Editing a nanobody against a bacterial phosphopantetheinyl transferase domain

The target is a 4'-phosphopantetheinyl transferase domain-containing protein from unclassified Bdellovibrionales: MIYKIFSGNAPIPTDILKQFTSSVRAQSYYYSRMALLECLQSMDQPGELTDLNIINHHHLEKFPNFLVSLSHTQNVGAGVIAATKECQSIGMDIEFCTRLIDPKTSKFFKTLHDQEHGGDNLLWLWVKKEASFKALSSTILNKTLVLTDIWIRGDEFGLIKNPQTLGKIILNEENVLGQKLLVAIALLF

The starting binder is a nanobody: QVQLVESGGGLVQAGGSLRLACIASGRISDIELSAWFRQAPGKEREFVAAINWEYGPRYYGESVKGRFTISRDNAKNTVYLQMNRLKPEDTAVYFCAASDSDDALELKPSTFQFWGQGTQVTVSS

The predicted pose of the binder on its target:
């Protein structure tokens, strides 16, 4: 498993800008995919943005044994690659540690089944839920999955309907643009 | 430039079901988040449901959770709202909306840039 972070003020190529009228969307698209290209380059698989077609948010079309996930936040993109022999699926989410979460929005993701010691850090729960959702949603046939269907207990996750642990979460911090960035990676076994 | 067109509204008896569709056209690559809002007479627009286009998480307002289902058909660039066990309180104009941001932590009308014209749903007692 390898992940990369892509950030800064890199100019967006004109052919990417032509696909969007929103500069926000163009940046998030480009930065996350540049991070994924850096992953491939580190694996001695140099390529172009056109090589990054993702099937069902699960794997690369060109490299079907490469499991992928993407994430972005303001001026930052991230990508992760794992081999299919390592896990069934992978999910990634990033957020700056300074992100404030309105407590009223916790109803969209927090449940009584969640066990986050350290109390009220809703941001950590949020990024773990998002990463876990991405890992689960690519392999679950039920298209009605929501974040409140997922339980988080430390570095483990599963579905509320089934108490069995389905996967693990790796939580890292990176220094990006002079700030701490949370990086959550969920592995579905 | 994204255009959104709703369809599927109408009159239905309490306890019935209705399926709304929102067809997106134009620069659909600009869309990262789609949502349904509703506005009853004399009230402000209320969040109903949202779906992320990139990776697909779904979000529901408290009053519709368990009764309504949002879904997306990528091949048709269409977002659906399946409404079951309808109540007279669900009577409203339903609006499709879309955003170029995936910020699902701020699900309010001001964060959405693209809007449909709305479709009337009337639930009779």
């Amino acid at each position: 498993m390898i992940y990369k972070i892509f950030s800064g003020n890199a100019p967006i190529p004109t052919d990417i800008l032509k696909q969007f009228t929103s500069s926000v969307r163009a940046q998030s698209y480009y930065y996350s995919r540049m991070a994924l290209l850096e992953c491939l380059q580190s694996m001695d698989q140099p390529g172009e943005l056109t090589d990054l077609n993702i099937i069902n948010h699960h794997h690369l079309e060109k490299f079907p044994n490469f499991l992928v996930s993407l994430s972005h936040t303001q001026n930052v993109g991230a990508g992760v690659i794992a081999a299919t022999k390592e896990c069934q699926s992978i999910g990634m989410d990033i957020e700056f540690c300074t992100r404030l979460i309105d407590p009223k929005t916790s109803k969209f993701f927090k449940t009584l089944h969640d066990q986050e010691h350290g109390g009220d850090n809703l941001l950590w729960l949020w990024v773990k839920k998002e990463a876990s959702f991405k890992a689960l949603s690519s392999t679950i046939l039920n298209k009605t999955l929501v974040l409140t269907d997922i339980w988080i207990r430390g570095d483990e996750f599963g579905l509320i309907k089934n108490p069995q642990t389905l996967g693990k979460i790796i939580l890292n911090e990176e220094n990006v643009l002079g700030q701490k960035l949370l990086v959550a990676i969920a592995l579905l076994f | 430039q994204v255009q959104l067109v709703e369809s599927g509204g109408g009159l239905v008896q309490a306890g019935g079901s209705l399926r709304l569709a929102c067809i997106a056209s134009g620069r659909i690559s600009d869309i990262e988040l789609s949502a349904w809002f509703r506005q009853a007479p004399g009230k402000e627009r209320e969040f109903v449901a949202a779906i992320n286009w990139e990776y697909g998480p779904r979000y529901y307002g408290e009053s519709v959770k368990g009764r309504f289902t949002i879904s997306r058909d990528n091949a048709k660039n269409t977002v659906y709202l399946q409404m079951n066990r309808l109540k007279p309180e669900d009577t409203a104009v339903y609006f499709c909306a879309a955003s170029d941001s995936d910020d699902a932590l701020e699900l309010k009308p001001s964060t959405f840039q693209f809007w449909g014209q709305g479709t009337q749903v009337t639930v009779s007692s």

Numbering runs sequentially along each chain, without an antibody scheme. The binder's CDR1 lies along target residues K18 to R25, CDR2 faces target H57, E130, F133 and K134, and CDR3 reaches target R99, I101, F108 and W126. All structures and binding outcomes here are computed, and none is measured. Each trial is compared with the baseline, the best design so far.

1. Binder N52, in CDR2, has no steady contact with the target. What does N52K do to affinity? Result: It raises predicted affinity, and the variant becomes the baseline. The lysine forms a salt bridge with target E130, probably because it brings both the reach and the positive charge that asparagine lacks.

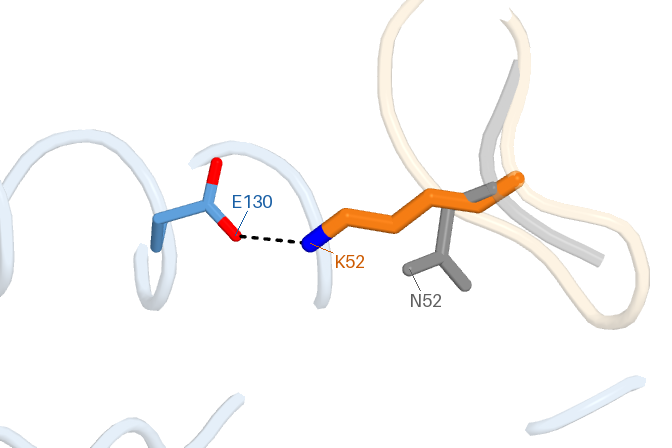
N52K beside target E130, with the old side chain gray, the new one orange and target residues blue. Here and below, any dashes link polar atoms that lie close in one sampled model; the text goes by what most predictions agree on, which may be fewer bonds.

2. Binder S29, in CDR1, hydrogen-bonds to the backbone of target Q19 and rests against target F20. Is the S29L variant a stronger binder? Result: No, it is predicted to be weaker, and the baseline stays. Leucine keeps the F20 contact and its backbone bonds to target R25, but the Q19 bond disappears. The serine hydroxyl seems worth more than extra hydrophobic bulk.

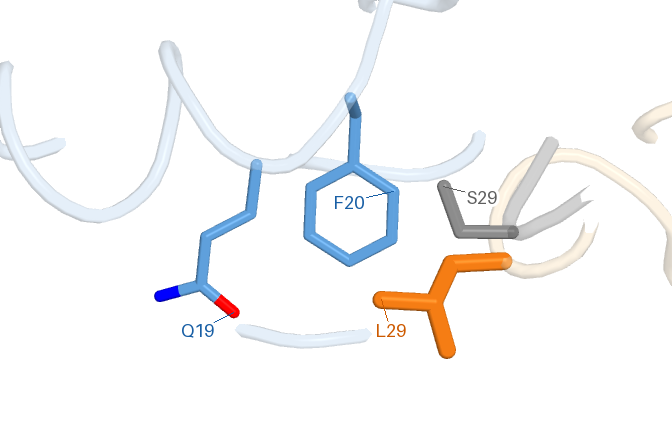
S29L with target Q19 and F20.

3. Binder E32 (CDR1) lies against target R25 and hydrogen-bonds to target H72, R58 (CDR2) contacts target K143 and bonds to its backbone, and D102 (CDR3) grazes H72. Would you keep E32W, R58D and D102S together? Result: Drop them; predicted binding suffers. The tryptophan leans on H72 without a hydrogen bond, the aspartate only brushes target V146, and the serine's backbone bonds to target R99. The pose shifts and CDR1 loses its packing against target F20 and T21, which may explain the decline, though no single edit can be blamed.

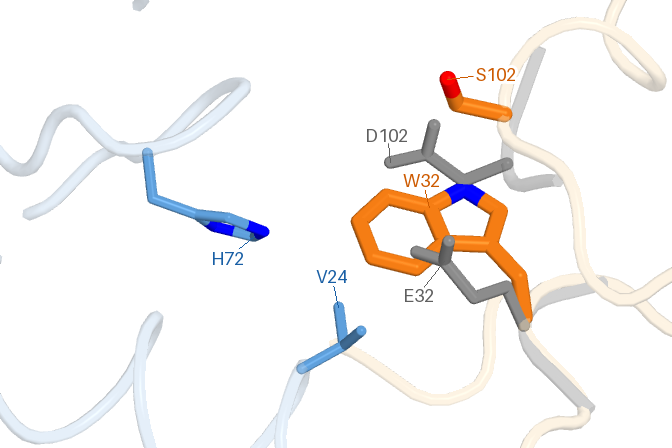
E32W and D102S with target V24 and H72, the old binder laid onto the new pose.

4. Binder S29 still holds target Q19 and F20, while P57, in CDR2, sits against target F133 and L147. What does pairing S29L with P57T do to affinity? Result: Predicted affinity rises, and both edits enter the baseline. Leucine behaves as in trial 2, where it hurt alone, so the gain points to P57T. Threonine keeps proline's partners, and binder E54 now packs against target H57. Releasing proline's backbone constraint may let the loop settle.

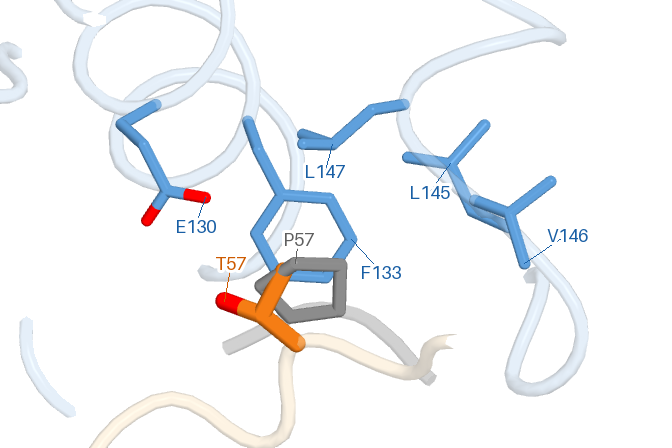
P57T with target E130, F133, L145, V146 and L147.

5. Binder L107, in CDR3, nestles against target F108. Is the L107F variant a stronger binder? Result: No, it is predicted to bind about as well, so leucine stays. The new ring meets the same F108, while binder L105 loses touch with target R99 and I101. Either hydrophobic side chain appears adequate here.

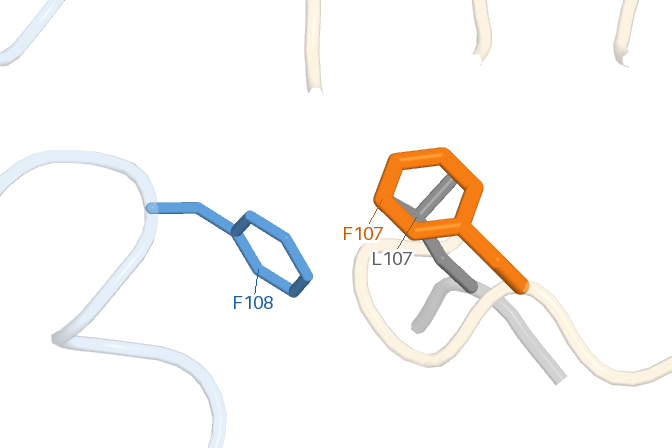
L107F beside target F108.

6. Binder R27 (CDR1) bonds to the backbone of target K18 and Q19, R58 holds target K143, and D100 (CDR3) hydrogen-bonds to target S22. Would you keep R27S, R58L and D100E? Result: Either way; predicted binding doesn't shift, and the baseline stands. Serine bonds to target T21, leucine lies against target T144 and V146, and glutamate retains S22. Both arginines look replaceable, although gains and losses could be cancelling.

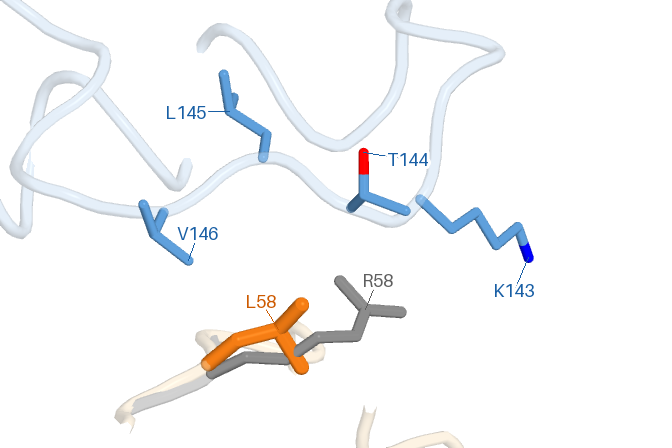
R58L with target K143, T144, L145 and V146.

7. Binder Y55, in CDR2, contacts target H57 and K134 and hydrogen-bonds to the backbone of target L70. Binder T57 touches target F133 and L147, and D103 (CDR3) forms a salt bridge with target R99. What do Y55F, T57F and D103I do to affinity? Result: They lower predicted affinity sharply and are discarded. Binder F55 loses the hydrogen bond, F57 spreads onto target E130 and K134, and I103 keeps only a backbone bond to R99. Lost polar bonds or a ring crowding charged groups could each be responsible.

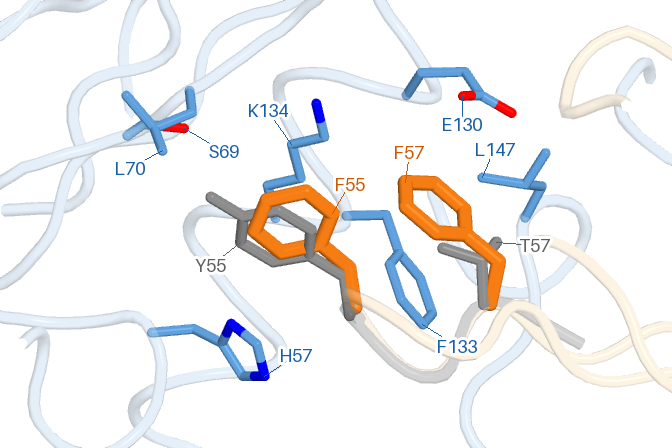
Y55F and T57F with target H57, S69, L70, E130, F133, K134 and L147.

8. Binder L33 (CDR1), S110 and Q113 (both CDR3) make no lasting contact with the target. Is the variant with L33M, S110E and Q113N a stronger binder? Result: No, it is modelled as weaker and is set aside. None of the new residues engages the target either, so their contacts don't explain the loss. Binder L105 slips off target R99, perhaps reflecting an indirect change in loop shape.

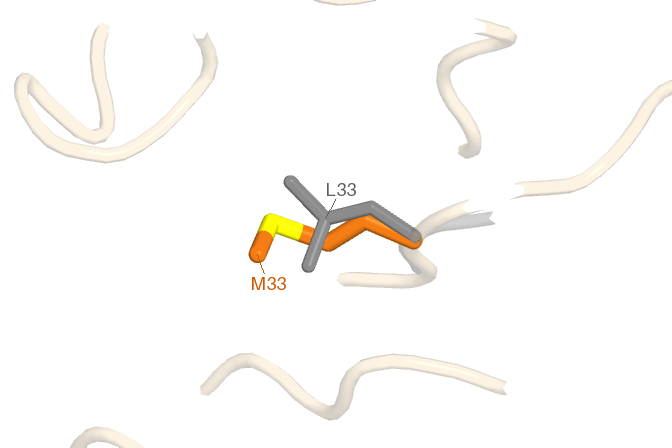
L33M, with no target residue close enough to draw.

9. Binder G56, in CDR2, skims target F133, and D103 pairs with target R99. Would you keep G56A and D103T? Result: Either would do; expected binding holds steady, and the baseline is retained. Alanine still only skims F133 and threonine gives up the salt bridge, but binder D102 now pairs with R99. A neighbouring acid can apparently cover for the missing one.

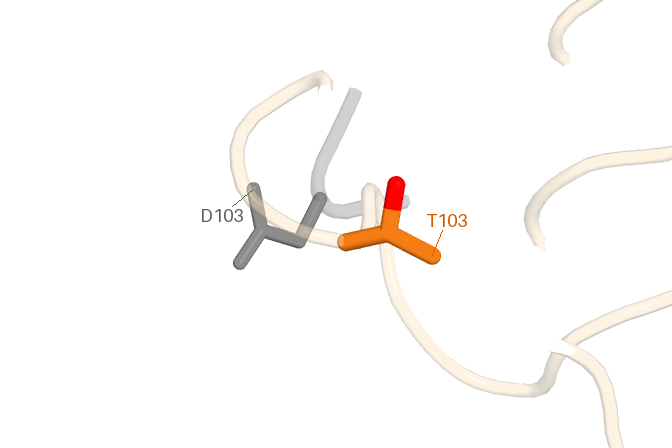
D103T, the old binder laid onto the new pose, with no target residue close enough to draw.

10. Binder Y55 touches target H57 and K134 and bonds to target L70. Binder L105, in CDR3, sits among target R99, I101 and W126, with a backbone bond to target T105. What do Y55I and L105H do to affinity? Result: Predicted affinity falls steeply, and neither is kept. Isoleucine adds contact with target F133 but loses the hydrogen bond. Histidine keeps leucine's partners, reaches target E95 and bonds to W126. The extra contacts may not repay losing the tyrosine or putting a polar ring in a partly hydrophobic pocket.

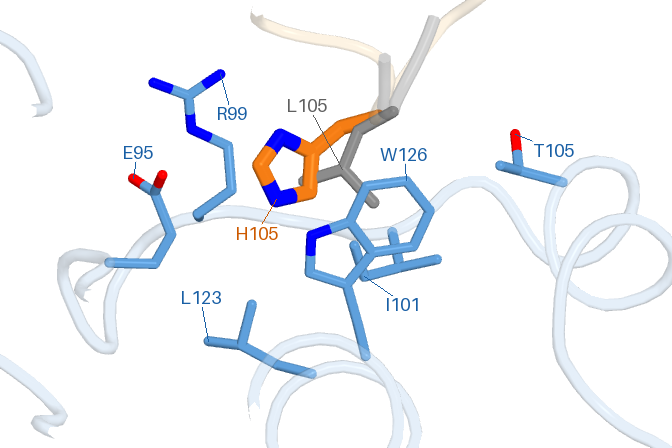
L105H with target E95, R99, I101, T105, L123 and W126.

11. Binder R27 bonds to target K18 and Q19, L29 touches target F20 and bonds through its backbone to target R25, and R58 holds target K143. Is the variant with R27N, L29T and R58P a stronger binder? Result: Yes, it is predicted to be stronger and becomes the baseline. Asparagine rests on target T21, threonine restores the Q19 bond while keeping F20, and proline settles against target F133 and V146. Binder E62 also meets target K107. A regained hydroxyl and compact hydrophobic packing are both plausible causes, but the credit cannot be divided.

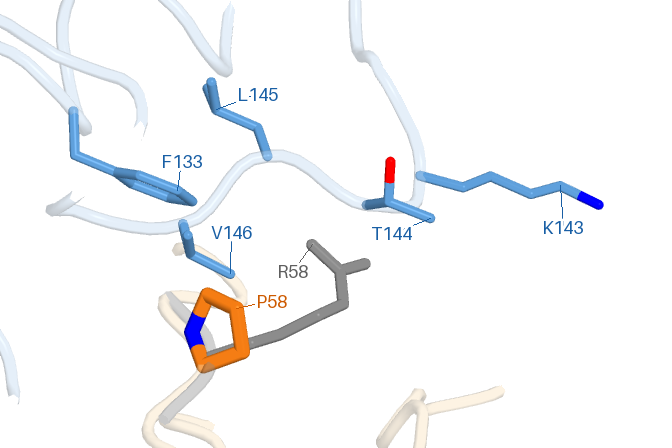
R58P with target F133, K143, T144, L145 and V146.

12. Binder E32 touches target R25 and bonds to target S28 and H72. Binder E54 (CDR2) forms a salt bridge with R25 and contacts target H57, while L105 lies among target R99, I101 and W126. Would you keep E32I, E54P and L105D? Result: Drop them; predicted binding suffers badly. The variant cannot be placed reliably on the target, so its contacts are unknown. Removing the acids beside R25 and bringing a charge to I101 and W126 are both likely to be costly.

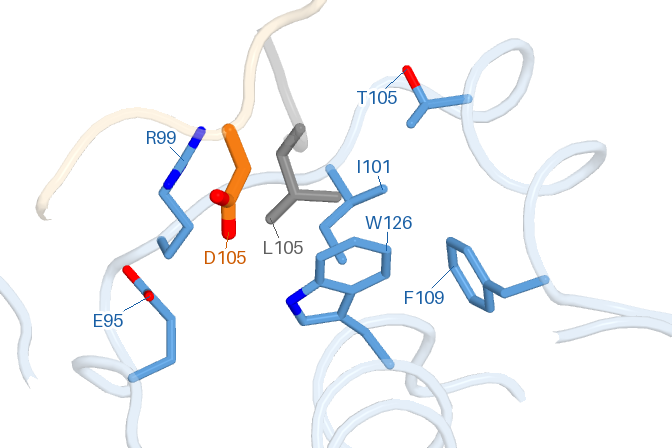
L105D with target E95, R99, I101, T105, F109 and W126, the variant laid onto the earlier design's pose.

13. Binder Y55 lies against target H57 and K134, and in this baseline it hydrogen-bonds to target S69. What does Y55F alone do to affinity? Result: It greatly lowers predicted affinity, so tyrosine stays. The ring keeps both neighbours, but the hydrogen bond is gone. Only the hydroxyl has been removed, which suggests that it anchors the loop and that its absence also contributed in trials 7 and 10.

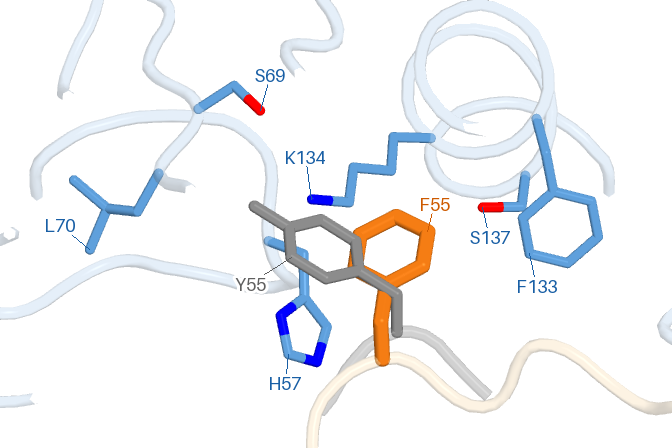
Y55F with target H57, S69, L70, F133, K134 and S137.

14. Binder L107 rests against target F108. Is the L107K variant a stronger binder? Result: No, it is expected to be weaker, and leucine remains. Lysine still touches F108 but finds no salt bridge, while binder E62 loses its packing against target K107 and binder A104 leaves target W126. Since phenylalanine is tolerated, the charge is probably the problem.

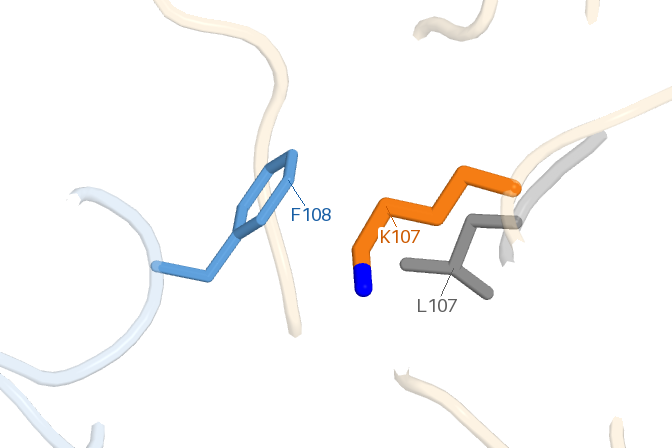
L107K beside target F108.

15. Binder T57 contacts target F133 and L147, and D102 grazes target H72. Would you keep T57I and D102S? Result: Drop them; computed binding is far weaker. Both new residues keep the old partners, so their contacts explain little. Elsewhere, binder Y59 and A104 lose target W126, and binder D103 approaches the like-charged target E95. Each variant with D102S, or with a residue larger than threonine at 57, fares worse, but neither change is tested alone.

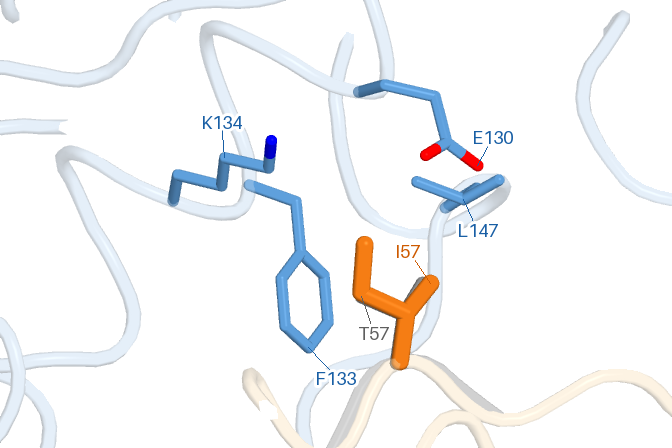
T57I with target E130, F133, K134 and L147.

The best design comes from trial 11 and carries R27N, S29T, N52K, P57T and R58P. It is predicted to bind far better than the start, with a confidently modelled interface: QVQLVESGGGLVQAGGSLRLACIASGNITDIELSAWFRQAPGKEREFVAAIKWEYGTPYYGESVKGRFTISRDNAKNTVYLQMNRLKPEDTAVYFCAASDSDDALELKPSTFQFWGQGTQVTVSS

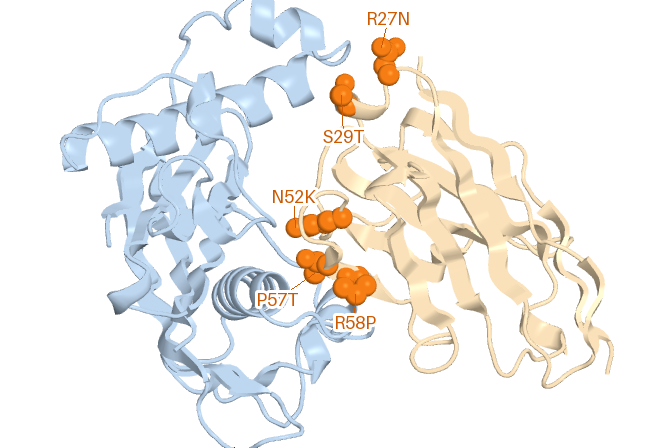
The final complex, with the target pale blue, the binder pale orange and side chains that differ from the start as orange spheres.

What does this target want from a binder? In CDR2, the predictions favor tyrosine with its hydroxyl at 55, lysine at 52 for target E130, and threonine at 57 against target F133 and L147. Proline at 58 suits target F133 and V146, though its own contribution is uncertain. In CDR1, they favor a small hydroxyl-bearing residue at 29 for the target Q19 backbone. In CDR3, they favor leucine or phenylalanine at 107 against target F108.

With less certainty, because these positions change only alongside others, they favor glutamates at 32 and 54 near target R25, leucine at 105 against target I101 and W126, and an acid within reach of target R99. Binder D30 and Y59 remain untested, but hydrogen-bond to target T21 and E130 respectively.

The predictions argue against removing the hydroxyl at 55 or placing lysine at 107, and more tentatively against bulk at 57 or a polar side chain at 105.